Mutating a minibinder against a bacterial RNase H type-1 domain-containing protein

Target sequence: MNFIIYTDGASRGNPGQSACGIVIQSPDGVIWVQDGKYLGITTNNVAEYHAVLWACQRLISDFTKHLPTSVEFRLDSLLLASQLSGKYKVKNANLQVLHQQIKELEKNLGQVTYNYTPRANNFLADKMANMVLDKQLSA

Starting binder sequence: MNELERLDKMEDVLEELLEIVEDSEEYYERKLRRARRQGASPETRARLRIAIAILRVLKTKLEEVFKALLELARLAKKAEKLERREQ

Structure prediction before any mutation:
């Protein structure tokens, strides 16, 4: 199957209270997964990497009968898209750990690409992450 | 400092600036969402939208510089590799 994945990390402070959001869909627009996860205190970039990692894990766990043929990640960070595409260095130790975990899972996902998308096009993943943060922090 | 080291330093500085701009954009976006929920004046919401628009333009220009810097670094690395093989 072919997948398009939107990911976003959200943080209230950098570092700060953080969450990630994912949207896994087919090219024809069918949404298979739309979810968010609270991450605790971390940075914006770490939260975004967690979104990518989590999406990889969900693809592997939720679609075991039909392995991905291609996966296109859409990120609203050019820096992170460039890092995950292998076009830009990853010097931060925490990101290096997550980057390695993502690259290991990629081996199960067919053809994986990481593309930059404008923030306006990433609204649903952003919404999922912020909804989780709003819920977590409204106490 | 050689060419690759100069480019690496430029990448580090630009990366930091992009992070600051992105953090600022998200901060003002959150302020706008809160202002809408709280029924803030049209003037308050317009000021927030203008700030966001300016930050988005700045982000776009910095991203263009970042792409150019990545291409320059790629070419410099390729040239260095070819030079070593000819030795």
């Amino acid at each position: 199957m072919n997948f398009i994945i939107y990911t976003d990390g959200a943080s209230r402070g950098n570092p700060g209270q953080s969450a990630c959001g994912i949207v896994i869909q087919s090219p024809d627009g069918v949404i298979w997964v739309q979810d968010g996860k609270y991450l605790g205190i971390t940075t914006n970039n770490v939260a975004e990497y967690h979104a990518v990692l989590w999406a990889c894990q969900r693809l592997i766990s939720d679609f075991t009968k039909h392995l991905p043929t291609s996966v296109e990640f859409r990120l609203d960070s050019l820096l992170l898209a460039s890092q995950l595409s292998g076009k830009y260095k990853v010097k931060n130790a925490n990101l290096q750990v997550l980057h390695q975990q993502i690259k290991e899972l990629e081996k199960n996902l067919g053809q994986v690409t990481y593309n930059y998308t404008p923030r306006a096009n990433n609204f649903l993943a952003d919404k999922m992450a912020n909804m989780v943060l709003d819920k977590q922090l409204s106490a | 400092m050689n060419e690759l080291e100069r480019l690496d330093k430029m990448e580090d500085v630009l990366e930091e600036l992009l992070e600051i701009v992105e953090d600022s954009e998200e901060y003002y976006e959150r302020k706008l969402r809160r202002a809408r929920r709280q029924g803030a004046s049209p003037e308050t919401r317009a000021r927030l939208r203008i700030a966001i628009a300016i930050l988005r333009v700045l982000k776009t220009k910095l991203e263009e510089v970042f792409k150019a810097l990545l291409e320059l670094a790629r070419l410099a690395k390729k040239a260095e590799k070819l030079e070593r093989r000819e030795q």

All structures and binding changes here come from computational predictions, not from measurements.

Q: If E15L+D23F goes into the starting binder, our first parent, is the predicted complex more or less stable?

A: Far less stable, so the parent stays. Binder E15 lies against target L79 and Y88 and hydrogen-bonds to Y88, while D23 hydrogen-bonds to target N14 and N44. Neither new side chain can make such bonds, a plausible cost, but the candidate has no reliable placement to inspect.

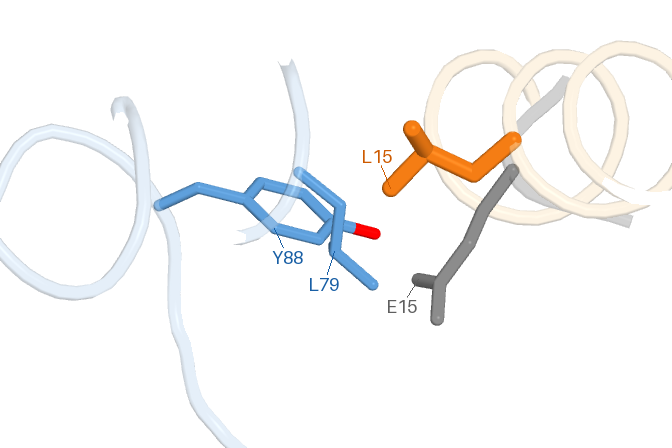
E15L near target L79 and Y88, with the old side chain gray, the new one orange and target residues blue. Here and below, any dashes link polar atoms that lie close in one sampled model; the description keeps to bonds found in a majority of the models.

Q: Is the D8T+K67L candidate predicted to retain less affinity than the parent?

A: Yes, it retains less and is dropped. Binder D8 forms salt bridges with target K89 and K91, whereas the uncharged T8 only grazes K89. L67 still rests on target L78, so the lost charge pairing is the likelier cause.

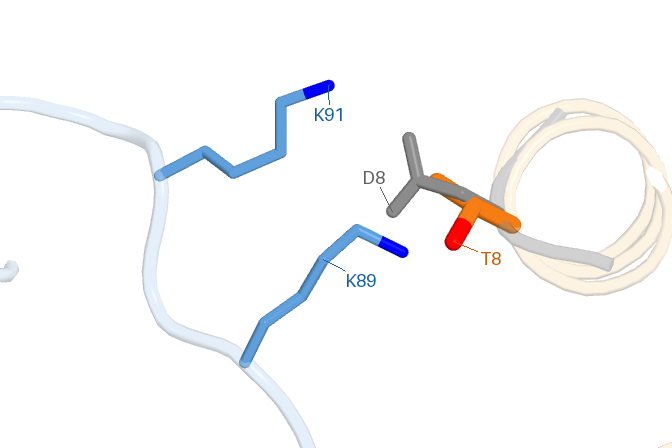
D8T near target K89 and K91.

Q: Is R33T+E63W likely to gain or lose predicted affinity?

A: Likely to lose a great deal, and it is discarded. Binder R33 has no stable contact, but E63, on the second helix, lies against target L78 and Y116 and hydrogen-bonds to Y116. A bulky tryptophan may not fit there, though the candidate's position is too uncertain to tell.

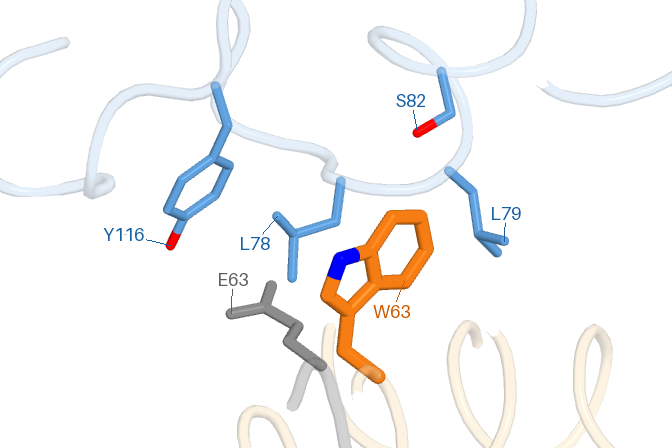
E63W near target L78, L79, S82 and Y116.

Q: Does E19F+F66M make the modelled complex more or less stable?

A: Much less stable, with no dependable binding mode, and the parent stays. Binder E19 hydrogen-bonds to target N45, and F66 sits on a hydrophobic patch formed by target L78, L79 and Y88. The candidate gives up both a polar group and a rigid ring, and either could matter.

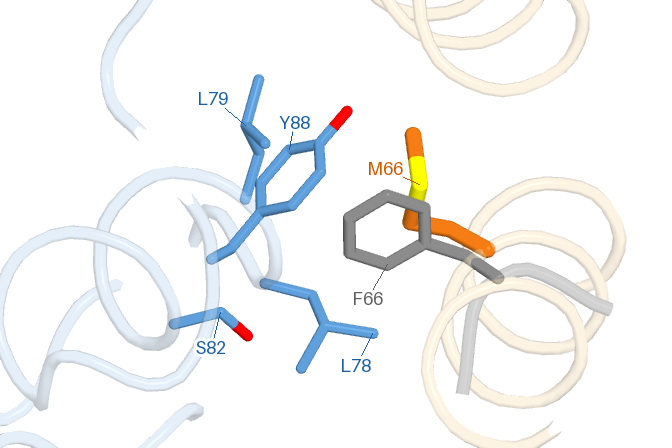
F66M near target L78, L79, S82 and Y88.

Q: Does D23T+R33P retain less predicted affinity than the parent?

A: No, it retains about the same, and is not adopted. Binder T23 keeps the hydrogen bond to target N44 but loses the one to N14, and position 33 still has no stable contact. Binder E11 gains a backbone hydrogen bond with target Y88. A small polar residue seems sufficient at 23.

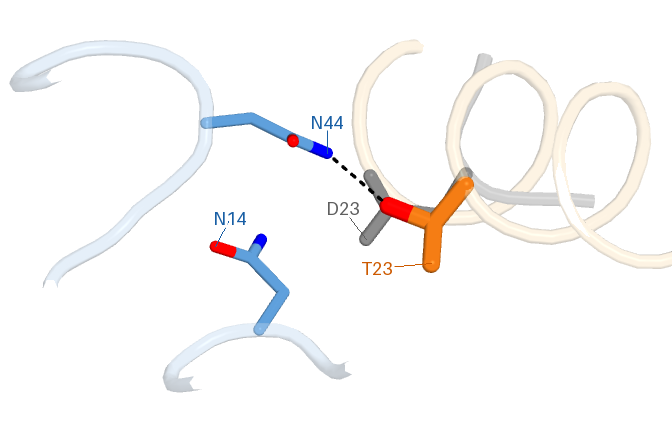
D23T near target N14 and N44.

Q: Should we expect E11I+F66E to gain or lose affinity?

A: To lose heavily, so it is set aside. Binder E11 lies against target Y88 and pairs with K89. The candidate removes that charge and puts an acid where F66 meets the hydrophobic patch. Burying a charge is usually costly, but no trustworthy placement emerges to confirm that here.

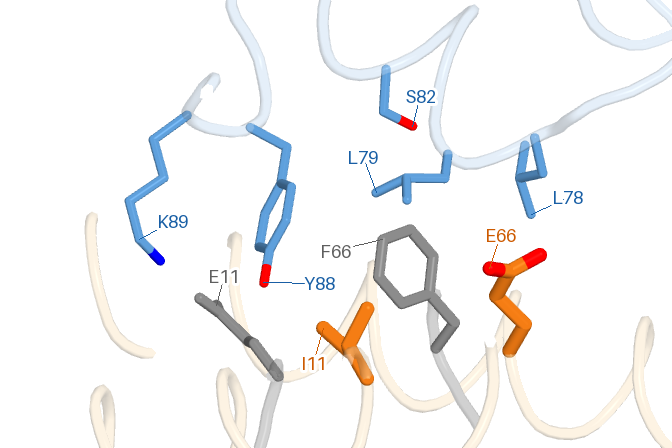
F66E and E11I near target L78, L79, S82, Y88 and K89.

Q: With E11Q+E29G+P42Q in the binder, is the computed complex more or less stable?

A: About equally stable, and the parent stays. Binder Q11 still rests on target Y88 without the K89 salt bridge, G29 loses the salt bridge to target R119, and position 42 stays clear of the interface. Binder F66 gains contact with target S82, while E63 stops resting on Y116. Neither lost salt bridge appears essential.

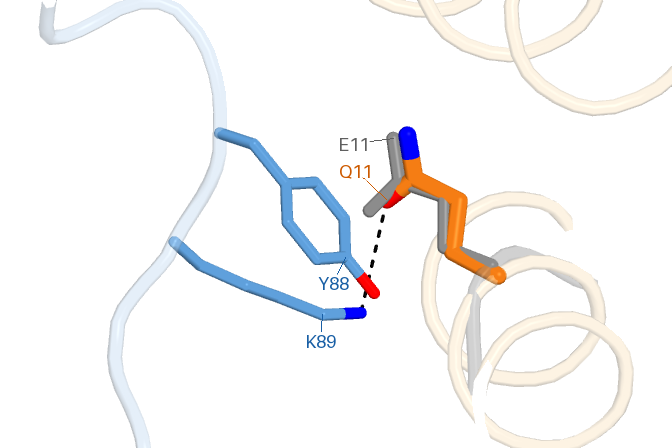
E11Q near target Y88 and K89.

Q: Is D23Q+E26I+E29W expected to retain less affinity than the parent?

A: Yes, far less, and it is dropped. Binder Q23 only brushes target N14, losing the hydrogen bonds to N14 and N44. I26 loses the glutamate's light contact with target S11, N44 and R119, and W29 loses the R119 salt bridge. Since that bridge seemed dispensable, the changes at 23 and 26 or tryptophan's bulk are likelier causes.

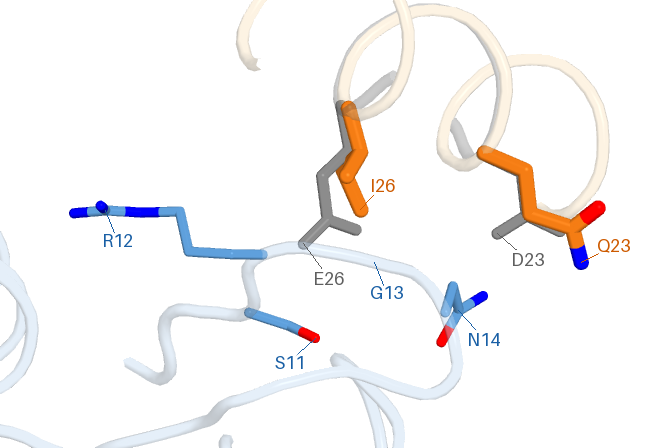
E26I and D23Q near target S11, R12, G13 and N14, with the old binder overlaid on the new pose.

Q: Is a gain or a loss of affinity predicted for E11Y+E19R?

A: A large loss, so the parent stays. Tyrosine replaces the binder acid paired with target K89, and a long, positive arginine replaces the acid bonded to target N45. Size or charge could be responsible, but the model cannot place this candidate with confidence.

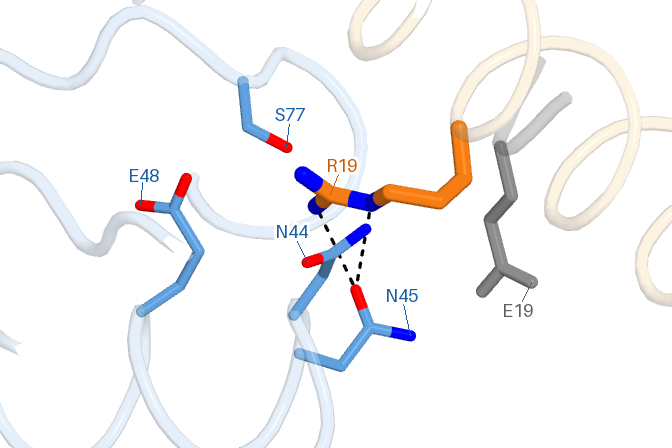
E19R near target N44, N45, E48 and S77.

Q: Would E11W+D12W+E15M leave the predicted complex more or less stable?

A: Far less stable, again without a reliable placement, and it is discarded. Binder E11 pairs with target K89, D12 with K89 and K91, and E15 hydrogen-bonds to Y88. Swapping this acidic cluster for large hydrophobic residues probably suits the target's lysine-bearing loop poorly.

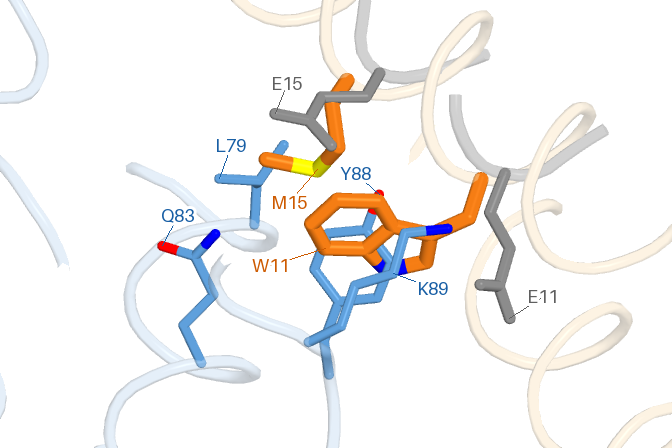
E15M and E11W near target L79, Q83, Y88 and K89, with the variant overlaid on the earlier design's pose.

Q: Does E19N+R30H retain less computed affinity than the parent?

A: No, it holds more and becomes the new parent. Binder N19 keeps the hydrogen bond to target N45 with a shorter, neutral side chain. R30 only grazes target S11 and R12, whereas H30 settles against R12, perhaps because a mostly uncharged histidine avoids repulsion. Binder E26 gains hydrogen bonds to target N44 and the S11 backbone, and E11 gains a backbone hydrogen bond with Y88. Neither mutation can be credited alone.

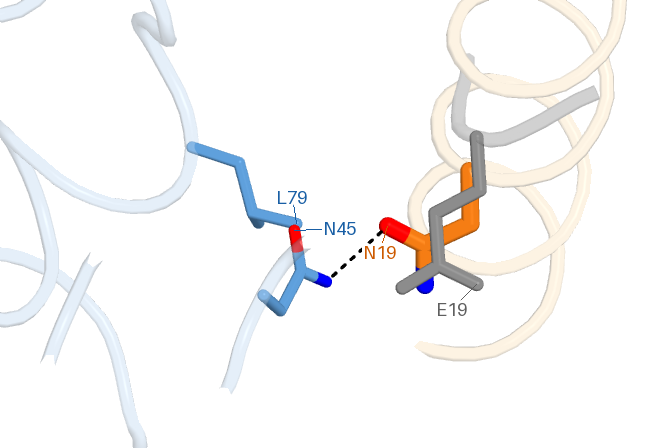
E19N near target N45 and L79.

Q: Is E22K+E26Q+K67R likely to gain or lose affinity in the model?

A: Likely to gain, and all three mutations are carried forward into a new parent. Binder E22 merely brushes target S77, but K22 hydrogen-bonds to N45 and forms a salt bridge with E48. Q26 gives up the N44 bond and close contact with target A10 and S11, keeps the S11 backbone bond and adds one to the G9 backbone. Its amide can both donate and accept hydrogen bonds. R67 rests on target L78 as lysine does. The new charge pair and backbone bond plausibly contribute, though neither is isolated.

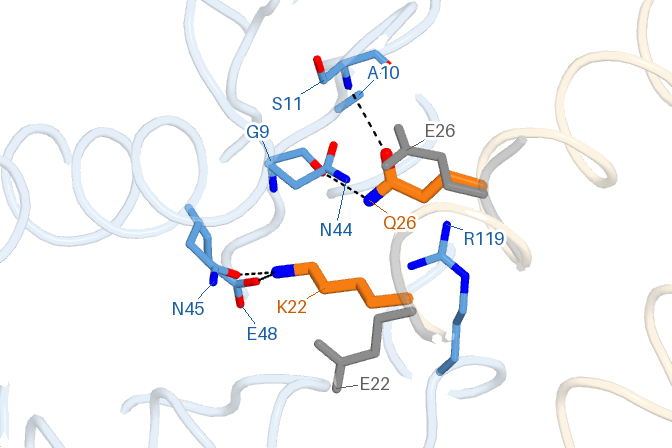
E26Q and E22K near target G9, A10, S11, N44, N45, E48 and R119.

Q: If E15Q+K22G+E25Q goes into this parent, is the modelled complex more or less stable?

A: Much less stable, so the parent stays. Binder G22 loses the links to target N45 and E48, and glycine may also weaken the helix. Q25 loses the salt bridge to target R119. Q15 keeps its L79 contact and Y88 hydrogen bond but no longer lies against Y88. Binder D8 loses its backbone hydrogen bond with target K89. A new bond from binder K59 to the target's D76 backbone, and relief of like charges between binder R56 and R119, evidently do not compensate.

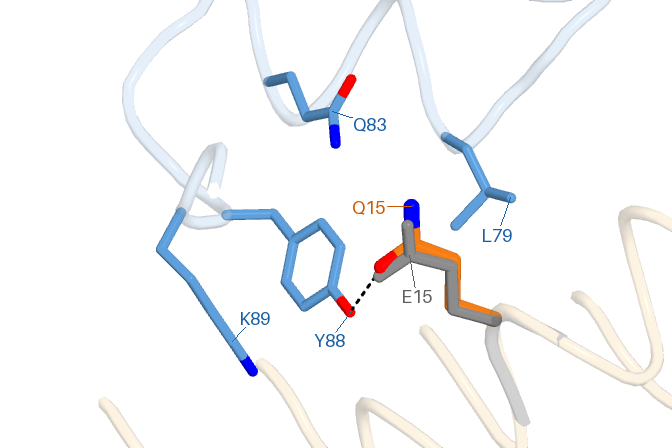
E15Q near target L79, Q83, Y88 and K89.

Q: Is E11S+D12E+E15D predicted to retain less affinity than the parent?

A: Yes, far less, and it is dropped. Binder S11 still touches target Y88 but loses its backbone bond there and its hold on K89. E12 pairs only with target K91, and the shorter D15 keeps L79 but loses Y88. Binder D8 again loses its backbone bond with K89. Positions 12 and 15 remain acidic, which suggests that reach matters as well as charge.

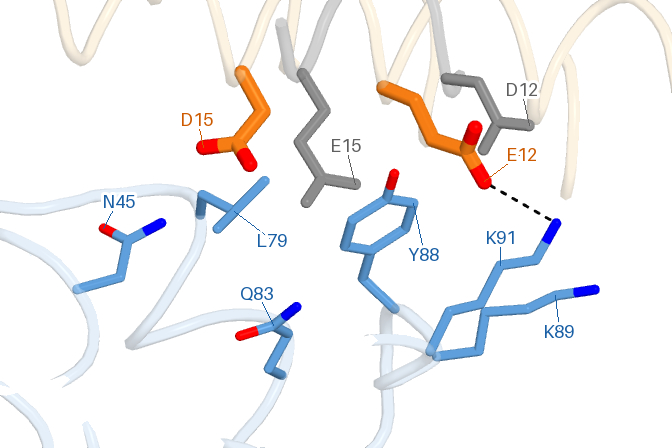
E15D and D12E near target N45, L79, Q83, Y88, K89 and K91.

Q: Is D8Q+H30D+R56Y expected to gain or lose affinity?

A: To lose, and it is not kept. Binder Q8 lets go of target K89 and K91. The other changes look helpful: D30 trades histidine's hydrogen bond to target R12 for a salt bridge, and Y56 removes a positive charge near target R119 while skimming it and P118. As with D8T, losing the aspartate is the likely cost.

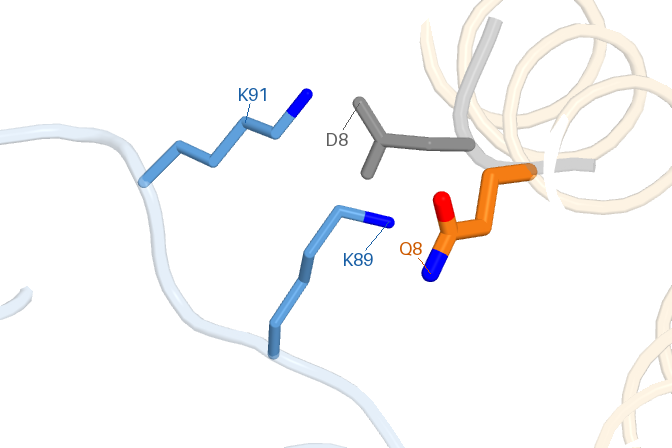
D8Q near target K89 and K91.

Q: Does E11K+R37K+F66N make the predicted complex more or less stable?

A: Far less stable, with no credible placement, and the parent stays. Binder K11 would put a positive charge beside target K89, and N66 would offer a small polar group to the hydrophobic patch. Either seems more disruptive than changing R37, which only grazes target D134.

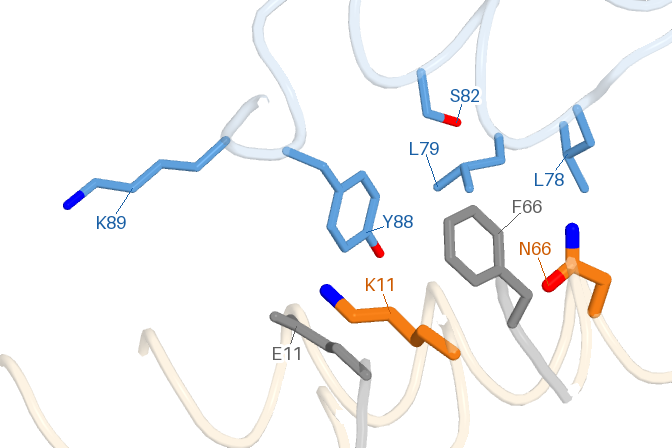
F66N and E11K near target L78, L79, S82, Y88 and K89.

Q: Does R37Q+F66W retain less modelled affinity than the parent?

A: Yes, far less, and it is discarded. Binder Q37 loses only the faint contact with target D134, and W66 still lies against target L78, L79 and Y88. The contacts do not explain so large a drop, although the bigger ring may fit less well.

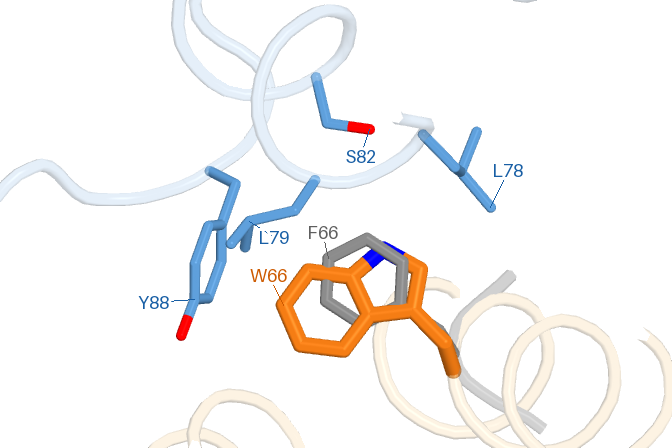
F66W near target L78, L79, S82 and Y88.

Q: Is F66L+R67K likely to gain or lose predicted affinity?

A: Likely to lose substantially, so the parent stays. Binder L66 touches target L79 and Y88 but not L78, and K67 loses L78 too. Farther away, binder D8 loses its backbone bond with target K89, and K22 its salt bridge with E48. Lysine at 67 reaches L78 in earlier designs, so the smaller residue at 66 is the likelier cause.

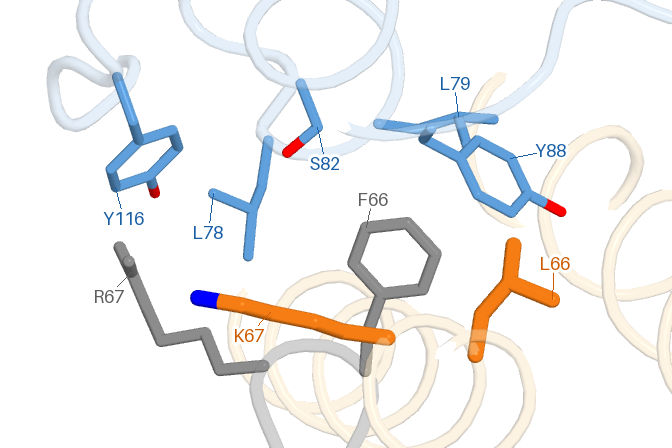
F66L and R67K near target L78, L79, S82, Y88 and Y116.

The best design overall carries E19N+E22K+E26Q+R30H+K67R. It is predicted to bind far better than the starting binder, with a confidently modelled interface.

Final binder sequence: MNELERLDKMEDVLEELLNIVKDSEQYYEHKLRRARRQGASPETRARLRIAIAILRVLKTKLEEVFRALLELARLAKKAEKLERREQ

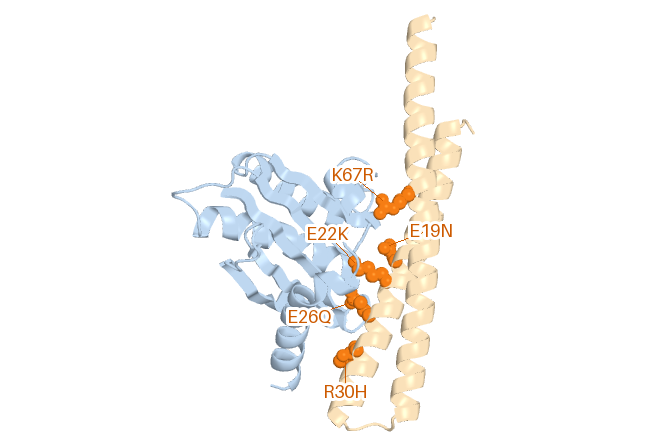
The whole final complex, with the target pale blue, the binder pale orange and side chains that differ from the start as orange spheres.

Against this target, the predictions favor a mostly polar first helix. Binder D8, E11 and D12 offer acids to target K89 and K91, though glutamine seems tolerated at 11, and E15 has the length to reach Y88. Further along, they favor binder N19 bonding to target N45, a positive K22 facing E48, a small polar residue at 23 for N44, Q26 for the G9 and S11 backbone, and H30 against R12. Binder E25 and E29 pair with target R119, although E29 appears dispensable in the starting design.

On the second helix, the predictions favor phenylalanine at 66 on target L78, L79 and Y88, flanked by binder E63 bonding to Y116, R67 on L78 and L70 on Y88. Every candidate that replaces F66 fares far worse, though each also carries other mutations. The changes to avoid, by these predictions, are removing the acid at 8, replacing F66, shortening the side chains that reach target Y88 and E48, and swapping polar contacts for bulky hydrophobic residues.